Designing a nanobody against the RNA-binding domain of ribonuclease 3

A binder that settles on the face of a beta sheet must cover nonpolar side chains while replacing the water around the polar groups between them. The site considered here, on the double-stranded RNA-binding (DRBM) domain of ribonuclease 3 from Azobacteroides pseudotrichonymphae genomovar. CFP2, poses this problem across its strands and the neighbouring loops and helices. All structures are computed rather than measured, as is every judgement that an edit strengthens, weakens or preserves binding.

Target sequence: NFKSKLFEWCQKHKILLQFQTLENFTDNNRNVVFQIQALLNNHIAGIGIGYSKRESQQHASQMTWRKIRT

Starting nanobody: QVQLVESGGGLVQAGGSLRLSCAASGFTTEYTVDAWFRRAPGKEREFVAAISYDGSRTYYTDSVKGRFTISRDHAKNTVSLQMNSLRPEDTAVYYCARRVFETTSGGNRSRTYWGQGTRVTVSA

A model of the two together, with the target as the first chain:
């Protein structure tokens, strides 16, 4: 689980991890794709998308984790 | 200067296929989400498909699932929409959109850039 891995890594390194839901793509004023950013110490580190906030957070965590491991 | 330019629209018979392409230039960040929207005559613009920056996640409005495929090519700076099994109700102007996310000293913000659109007409 990328969210759990990222959380543990951030705690170990004393990094503040935050997720923020941003403007979604909309259709007739309905949210159709959720967009969430992961912030490390208030800096954007990954963007996630999904049909739900949960899916989007997982994706944002995966994108952030890839940057850390490389 | 950032720019999105769509191409590939045209007239096609029902059951046919078209491939739309969106060329992006001037963008400097990977913190983006790309999408296609469409506007049919007399209707509001509606979401069609979206793709993550790394291409690993794609999402479609229900009416196009199984018929349309969104993809991206980082080497060419393009986002494409393959449209198969076209129906007359797919007739619309199709717009490429890119949402850009950034952190500034004043906080987080996003901005959506739009292309000018490419017309798709599907005849019975």
């Amino acid at each position: 689980n990328f969210k759990s891995k990222l959380f543990e890594w951030c705690q170990k390194h004393k990094i503040l991890l935050q997720f923020q839901t941003l403007e979604n793509f909309t259709d007739n004023n309905r949210n159709v794709v959720f967009q969430i950013q992961a912030l490390l110490n208030n800096h954007i580190a990954g963007i996630g998308i999904g049909y739900s906030k949960r899916e989007s957070q997982q994706h944002a965590s995966q994108m952030t984790w890839r940057k850390i491991r490389t | 200067q950032v720019q999105l330019v769509e191409s590939g629209g045209g007239l096609v018979q029902a059951g046919g296929s078209l491939r739309l392409s969106c060329a992006a230039s001037g963008f400097t960040t990977e913190y983006t989400v790309d999408a296609w929207f469409r506007r049919a005559p007399g209707k509001e613009r509606e979401f069609v498909a979206a793709i993550s920056y790394d291409g690993s996640r794609t999402y479609y409005t229900d009416s196009v699932k199984g018929r349309f495929t969104i993809s991206r090519d980082h080497a060419k700076n393009t986002v494409s929409l393959q449209m198969n099994s076209l129906r007359p109700e797919d007739t619309a102007v199709y717009y490429c959109a890119r949402r850009v996310f950034e952190t500034t000293s004043g906080g987080n913000r996003s901005r959506t850039y739009w292309g000018q659109g490419t017309r798709v007409t599907v005849s019975a």

Residues are numbered sequentially along each chain, without an antibody numbering scheme. Each variant is made from, and compared with, the working design, meaning the best so far.

The first variant changes Val33 to Leu in the binder's CDR1 loop and Asn108 to Arg in CDR3. The valine touches target Phe25 and Ile49; the asparagine meets target Gln37 and Leu39 and hydrogen bonds to Gln20. The variant is predicted to perform worse than the starting design and is dropped. Leu33 adds target Gln35, Arg108 moves toward target Leu22, and binder Thr103 loses a hydrogen bond to the target backbone. Either larger side chain could be disturbing the fit.

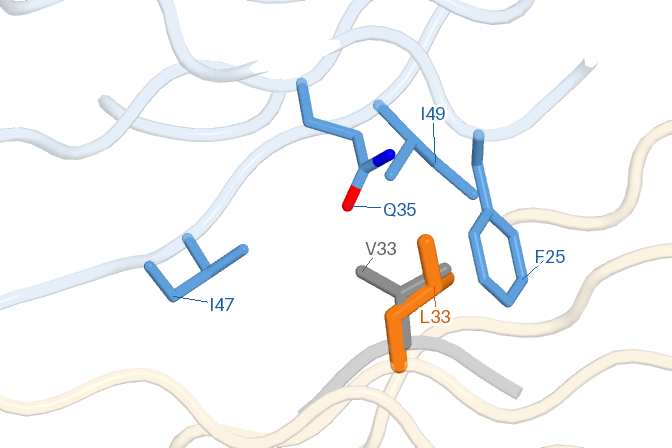
Val33 to Leu beside target Phe25, Gln35 and Ile49, with the old side chain gray, the new one orange and target residues blue. These views use one predicted model apiece and draw its polar contacts as dashes; a bond that most other predictions lack is treated as absent in the text.

The next variant changes Tyr31 to Pro and Val33 to Thr, both in CDR1. The tyrosine lies against target Ile44, Ala45 and Ile47, bonding to Lys67 and the Ile44 backbone, while the valine meets target Phe25 and Ile49. With these edits, binding is expected to be poorer, and neither is kept. No reliable bound arrangement emerges, so contacts cannot explain the loss.

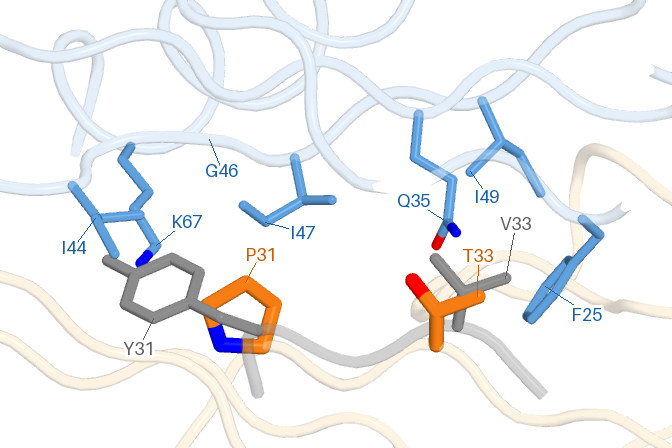
Tyr31 to Pro and Val33 to Thr, with target Phe25, Ile44, Ile47, Ile49 and Lys67.

Ala35 to Tyr in CDR1 comes with Ser110 to His in CDR3. The alanine touches target Phe25, and the serine grazes target Glu23. Predicted affinity is maintained, and the starting design stays. Tyr35 adds a hydrogen bond to target Gln35 and His110 reaches target Leu22, but binder Val33 and Ala50 lose touch with target Phe25. Gains and losses may cancel.

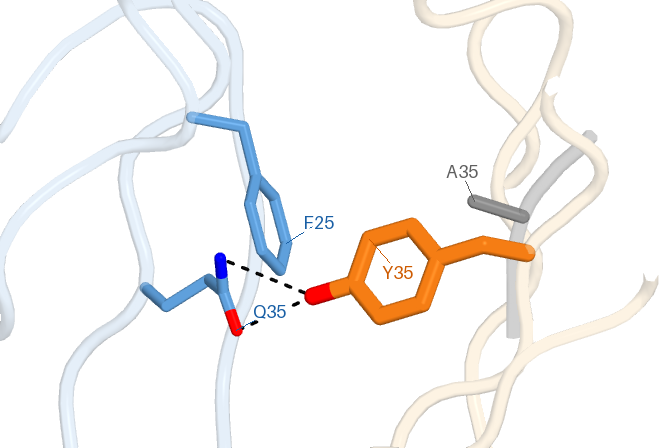
Ala35 to Tyr, with target Phe25 and Gln35.

Tyr59 to Leu is a single edit in CDR2. The tyrosine covers target Ile49, Gly50, Tyr51 and Glu55, hydrogen bonding to Glu55 and the Ile49 backbone. This variant is predicted to perform far better and becomes the working design. Leu59 gives up both bonds but touches target Val33 as well as Ile49, Gly50 and Tyr51, and binder Ser56 gains a bond to target His59. A compact nonpolar side chain probably suits this patch better. Interface hydrogen bonds replace bonds to water, so their net value can be small.

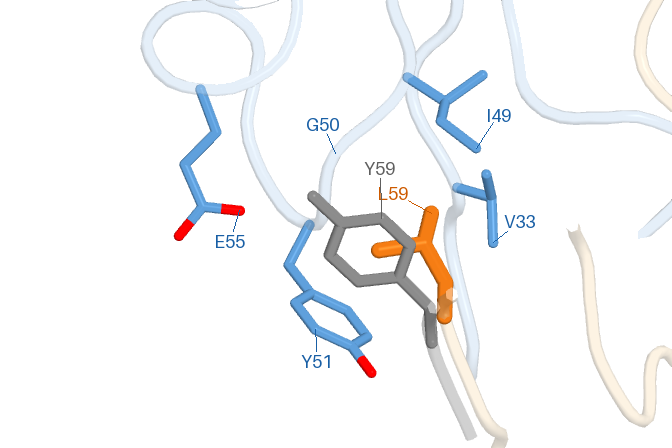
Tyr59 to Leu, with target Val33, Ile49, Gly50, Tyr51 and Glu55.

Phe101 to Tyr adds a hydroxyl to a CDR3 ring that rests among target Leu22, Gln35, Ile44 and Ile47. Binding is expected to be comparable, and phenylalanine stays. Tyr101 keeps the nonpolar contacts and bonds to target Gln35, which may only repay the cost of taking the hydroxyl out of water.

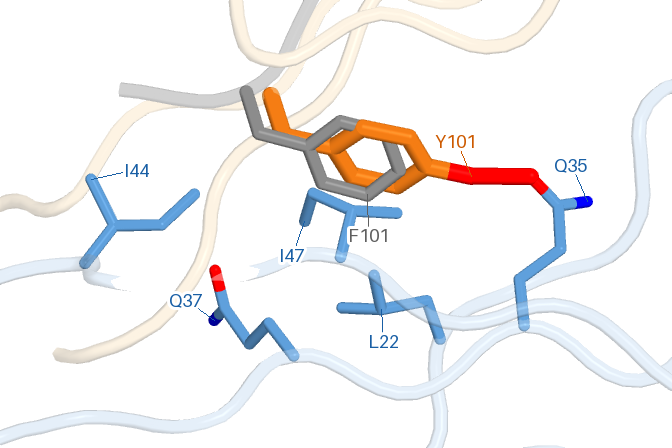
Phe101 to Tyr, with target Leu22, Gln35, Ile44 and Ile47.

Thr28 to Leu and Tyr31 to Pro in CDR1 are combined with Thr112 to Asp in CDR3. Thr28 has no lasting partner, Tyr31 contacts target Ile44, Ala45, Ile47 and Lys67, and Thr112 brushes target Phe25. Predicted affinity increases, and all three edits are carried forward. Neither Leu28 nor Pro31 holds onto the target, but binder Asp112 and Ala97 now meet target Phe25, while binder Arg99 and Asn108 gain bonds to the target backbone at Asn24 and Asn42, respectively. A better seated CDR3 may outweigh the lost tyrosine contacts, though this variant cannot apportion the credit.

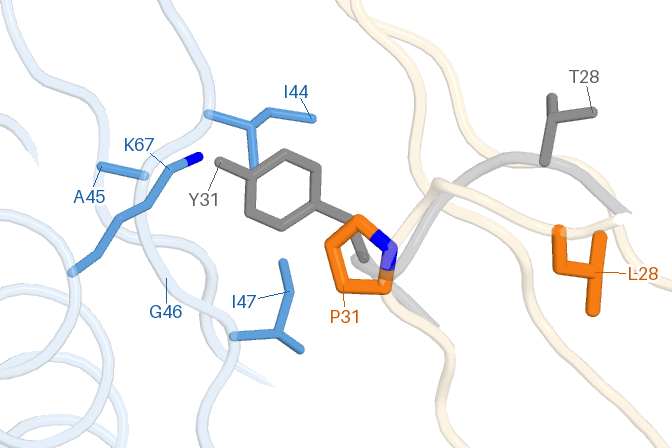
Tyr31 to Pro and Thr28 to Leu, with target Ile44, Ala45, Ile47 and Lys67.

Val33 to Ile enlarges the CDR1 side chain lying against target Phe25 and Ile49. The variant is predicted to perform on par with the working design and is not adopted. Ile33 also reaches target Gln35 and Ile47, a reminder that more contact need not improve a prediction.

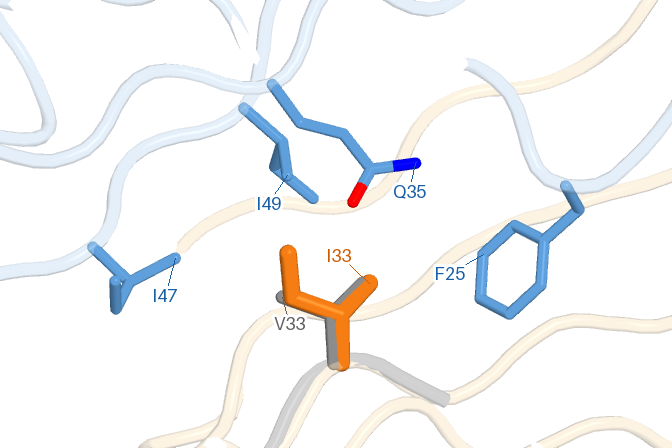
Val33 to Ile, with target Phe25, Gln35, Ile47 and Ile49.

Another variant joins Val33 to Asn in CDR1 with Arg57 to Ile and Leu59 to Ser in CDR2. All three original residues touch target Ile49. Arg57 also meets target His59 and forms a salt bridge with Glu55, while Leu59 covers target Val33, Gly50 and Tyr51. Binding is expected to be far poorer, and the edits are discarded. The model finds no dependable placement for the binder. Removing both nonpolar cover and a charge pair is a plausible cause, but their effects cannot be separated.

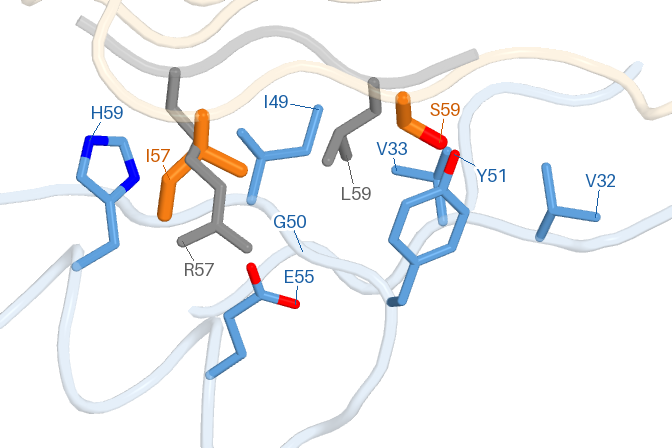
Arg57 to Ile and Leu59 to Ser, with target Val33, Ile49, Tyr51, Glu55 and His59.

Phe101 to Tyr is now made in the design carrying Leu28, Pro31 and Asp112, where the ring touches target Leu22, Ile44 and Ile47. Predicted affinity decreases, so phenylalanine remains. Tyr101 again bonds to target Gln35 but now leaves Ile44, and binder Asn108 loses its bond to that residue's backbone. The hydroxyl seems tolerable only when the loop can accommodate it without letting go of target Ile44.

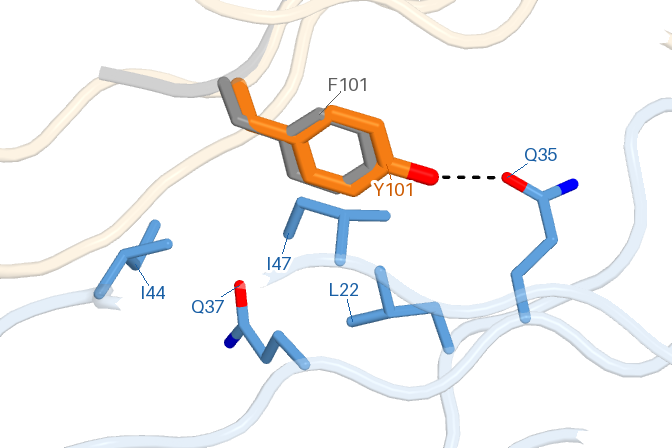
Phe101 to Tyr, with target Leu22, Gln35, Gln37, Ile44 and Ile47.

Ser52 to Thr in CDR2 accompanies Phe101 to Val in CDR3. The serine touches target Ile49, and the ring spans target Leu22, Ile44 and Ile47. The variant is predicted to perform far worse and is dropped. Thr52 keeps its contact, Val101 reaches only target Ile44, and binder Asp54 loses its salt bridge to target Arg66. Valine is probably too short to span the patch, although Thr52 may contribute to the loss.

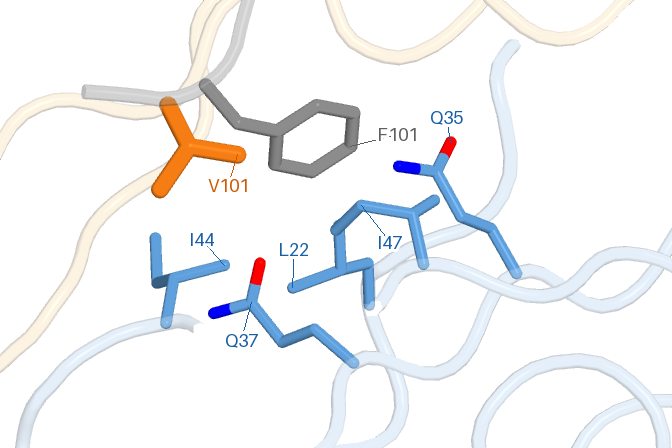
Phe101 to Val, with target Leu22, Ile44 and Ile47.

Leu28 to Thr, Leu59 to Tyr and Asp112 to Thr restore a starting residue in each CDR. Leu28 has no stable contact, Leu59 covers the patch around target Val33 and Ile49, and Asp112 meets target Phe25. Binding is expected to be far poorer, and the working design stands. Tyr59 recovers its hydrogen bonds, but Thr112 leaves the target, and binder Ser56 and Asn108 lose their bonds to target His59 and Ile44. This agrees with the earlier preference for Leu59 without isolating it. Since Tyr59 also touches target Val33 here, that contact alone is unlikely to explain leucine's advantage.

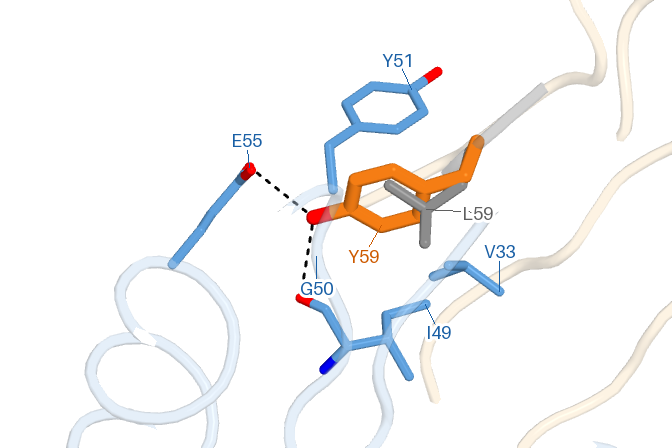
Leu59 to Tyr, with target Val33, Ile49, Gly50, Tyr51 and Glu55.

Thr103 to Ser and Ser110 to Lys both fall in CDR3. Thr103 skims target His43 and Ile44, and Ser110 has no consistent partner. Predicted affinity increases, and both edits enter the working design. Ser103 remains peripheral, whereas Lys110 forms a salt bridge with target Glu23, and binder Arg99 gains a bond to target Gln35. The new charge pair is the likeliest explanation, though neither edit is tested alone.

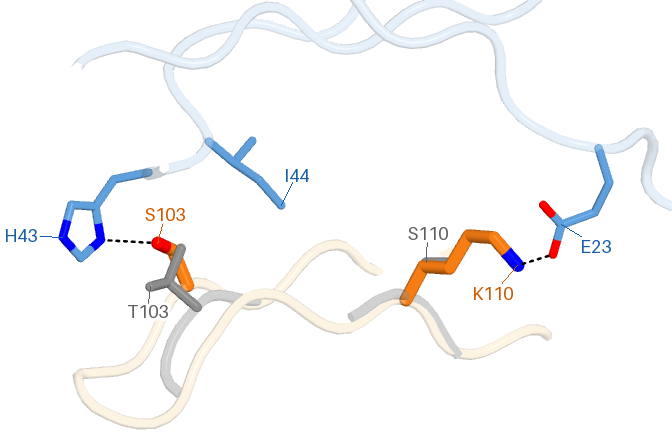
Thr103 to Ser and Ser110 to Lys, with target Glu23, His43 and Ile44.

Also in CDR3, Arg99 to Ser is combined with Glu102 to Asp and Lys110 to Asn. Arg99 lies against target Phe25 and bonds to Gln35 and the backbone of Glu23 and Asn24. Glu102 grazes target Ile44, and Lys110 pairs with target Glu23. The variant is predicted to perform far worse and is set aside. Ser99 still reaches target Asn24 and Phe25, Asp102 has no regular partner, and Asn110 meets target Leu22. The binder shifts on the target, probably because the shorter side chains lose the arginine's backbone bonds and the lysine's salt bridge.

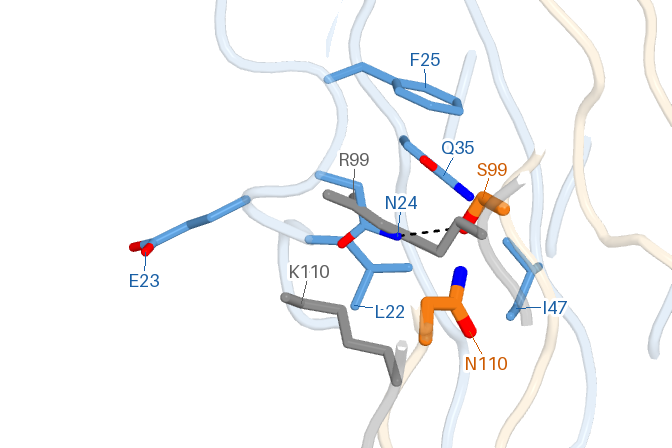
Arg99 to Ser and Lys110 to Asn, with target Leu22, Glu23, Asn24, Phe25 and Gln35.

Asp112 to Thr, made alone, alters a CDR3 residue resting against target Phe25. Binding is expected to be poorer, so aspartate stays. Thr112 still touches that ring, although binder Phe101 loses target Ile44. This isolates a preference for Asp112, but the contacts do not clearly explain it.

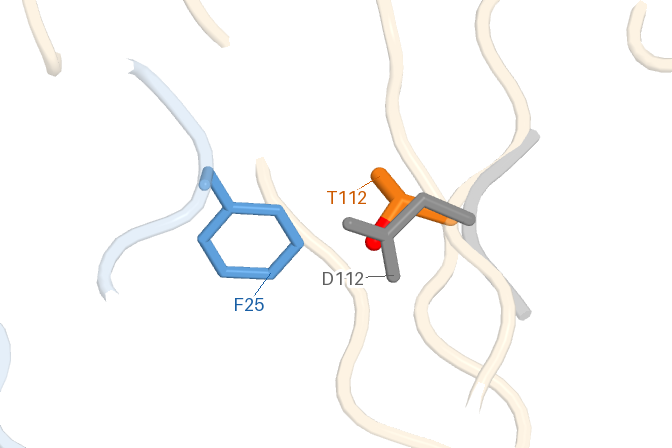
Asp112 to Thr, with target Phe25.

Asn108 to Val changes a CDR3 residue that touches target Ile44 and bonds to the backbone of Asn42 and Ile44. Predicted affinity decreases sharply, and the edit is rejected. Val108 keeps the contact but neither bond, and binder Arg99 loses its bond to target Gln35. The asparagine's amide probably secures the loop to the target backbone in a way that a nonpolar side chain cannot.

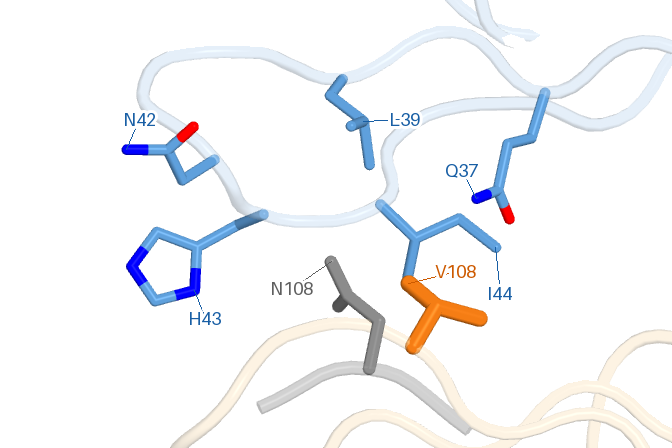
Asn108 to Val, with target Asn42, His43 and Ile44.

Asp54 to Trp in CDR2 comes with Arg99 to Glu and Thr104 to Tyr in CDR3. Asp54 touches target Met63 and pairs with Arg66, Arg99 engages target Glu23, Asn24, Phe25 and Gln35, and Thr104 makes no lasting contact. The variant is predicted to perform far worse and is discarded. No trustworthy complex is available to inspect. Losing a salt bridge and placing a negative charge near target Glu23 could both hurt, but no single edit can be blamed.

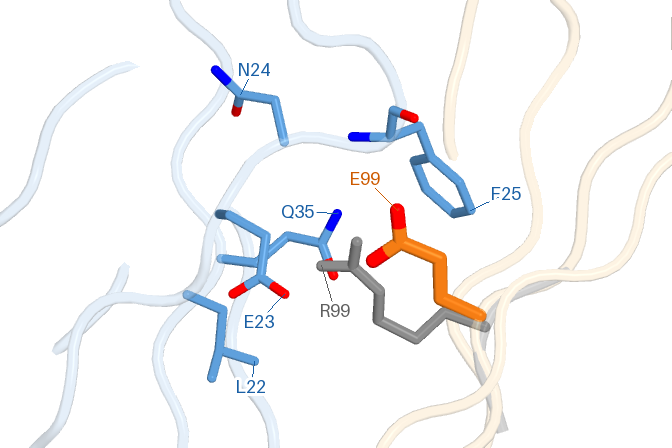
Arg99 to Glu, laid onto the earlier design's pose, with target Glu23, Asn24, Phe25 and Gln35.

The best design overall carries Thr28 to Leu, Tyr31 to Pro, Tyr59 to Leu, Thr103 to Ser, Ser110 to Lys and Thr112 to Asp. It is predicted to bind far better than the starting design, and its interface is modelled with confidence.

Final nanobody: QVQLVESGGGLVQAGGSLRLSCAASGFLTEPTVDAWFRRAPGKEREFVAAISYDGSRTLYTDSVKGRFTISRDHAKNTVSLQMNSLRPEDTAVYYCARRVFESTSGGNRKRDYWGQGTRVTVSA

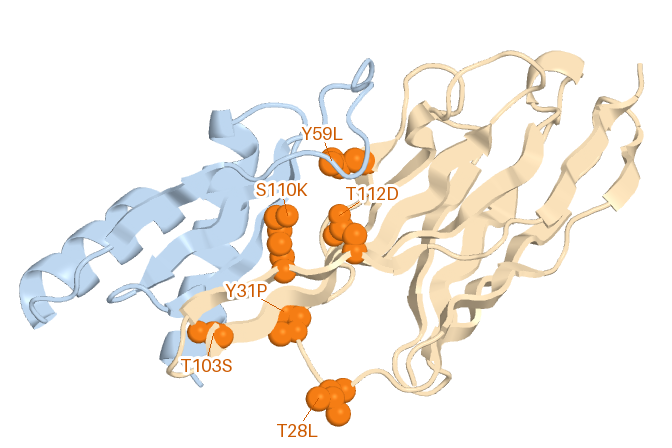
The whole final complex, with the target pale blue, the binder pale orange and side chains that differ from the start as orange spheres.

The predictions favor a binder that covers this target's nonpolar patches and hydrogen bonds to the backbone beside them. The clearest preferences are for leucine at binder position 59, over target Val33, Ile49 and Tyr51; phenylalanine at 101, across target Leu22, Ile44 and Ile47; and asparagine at 108, against the target backbone at Asn42 and Ile44. Aspartate is favored over threonine at 112, and valine or isoleucine serves at 33. In the final model, binder framework residues Phe37 and Trp114 help cover target Phe25.

Combined edits suggest, less directly, keeping binder Arg99 for its backbone bonds, and binder Lys110, Arg57 and Asp54 opposite target Glu23, Glu55 and Arg66, respectively. They also caution against polar residues at binder positions 33 and 59, a small side chain at 101, and a short or acidic one at 99. Single edits argue against a nonpolar replacement for Asn108, and against choosing tyrosine at 59 or 101 merely because it offers another hydrogen bond.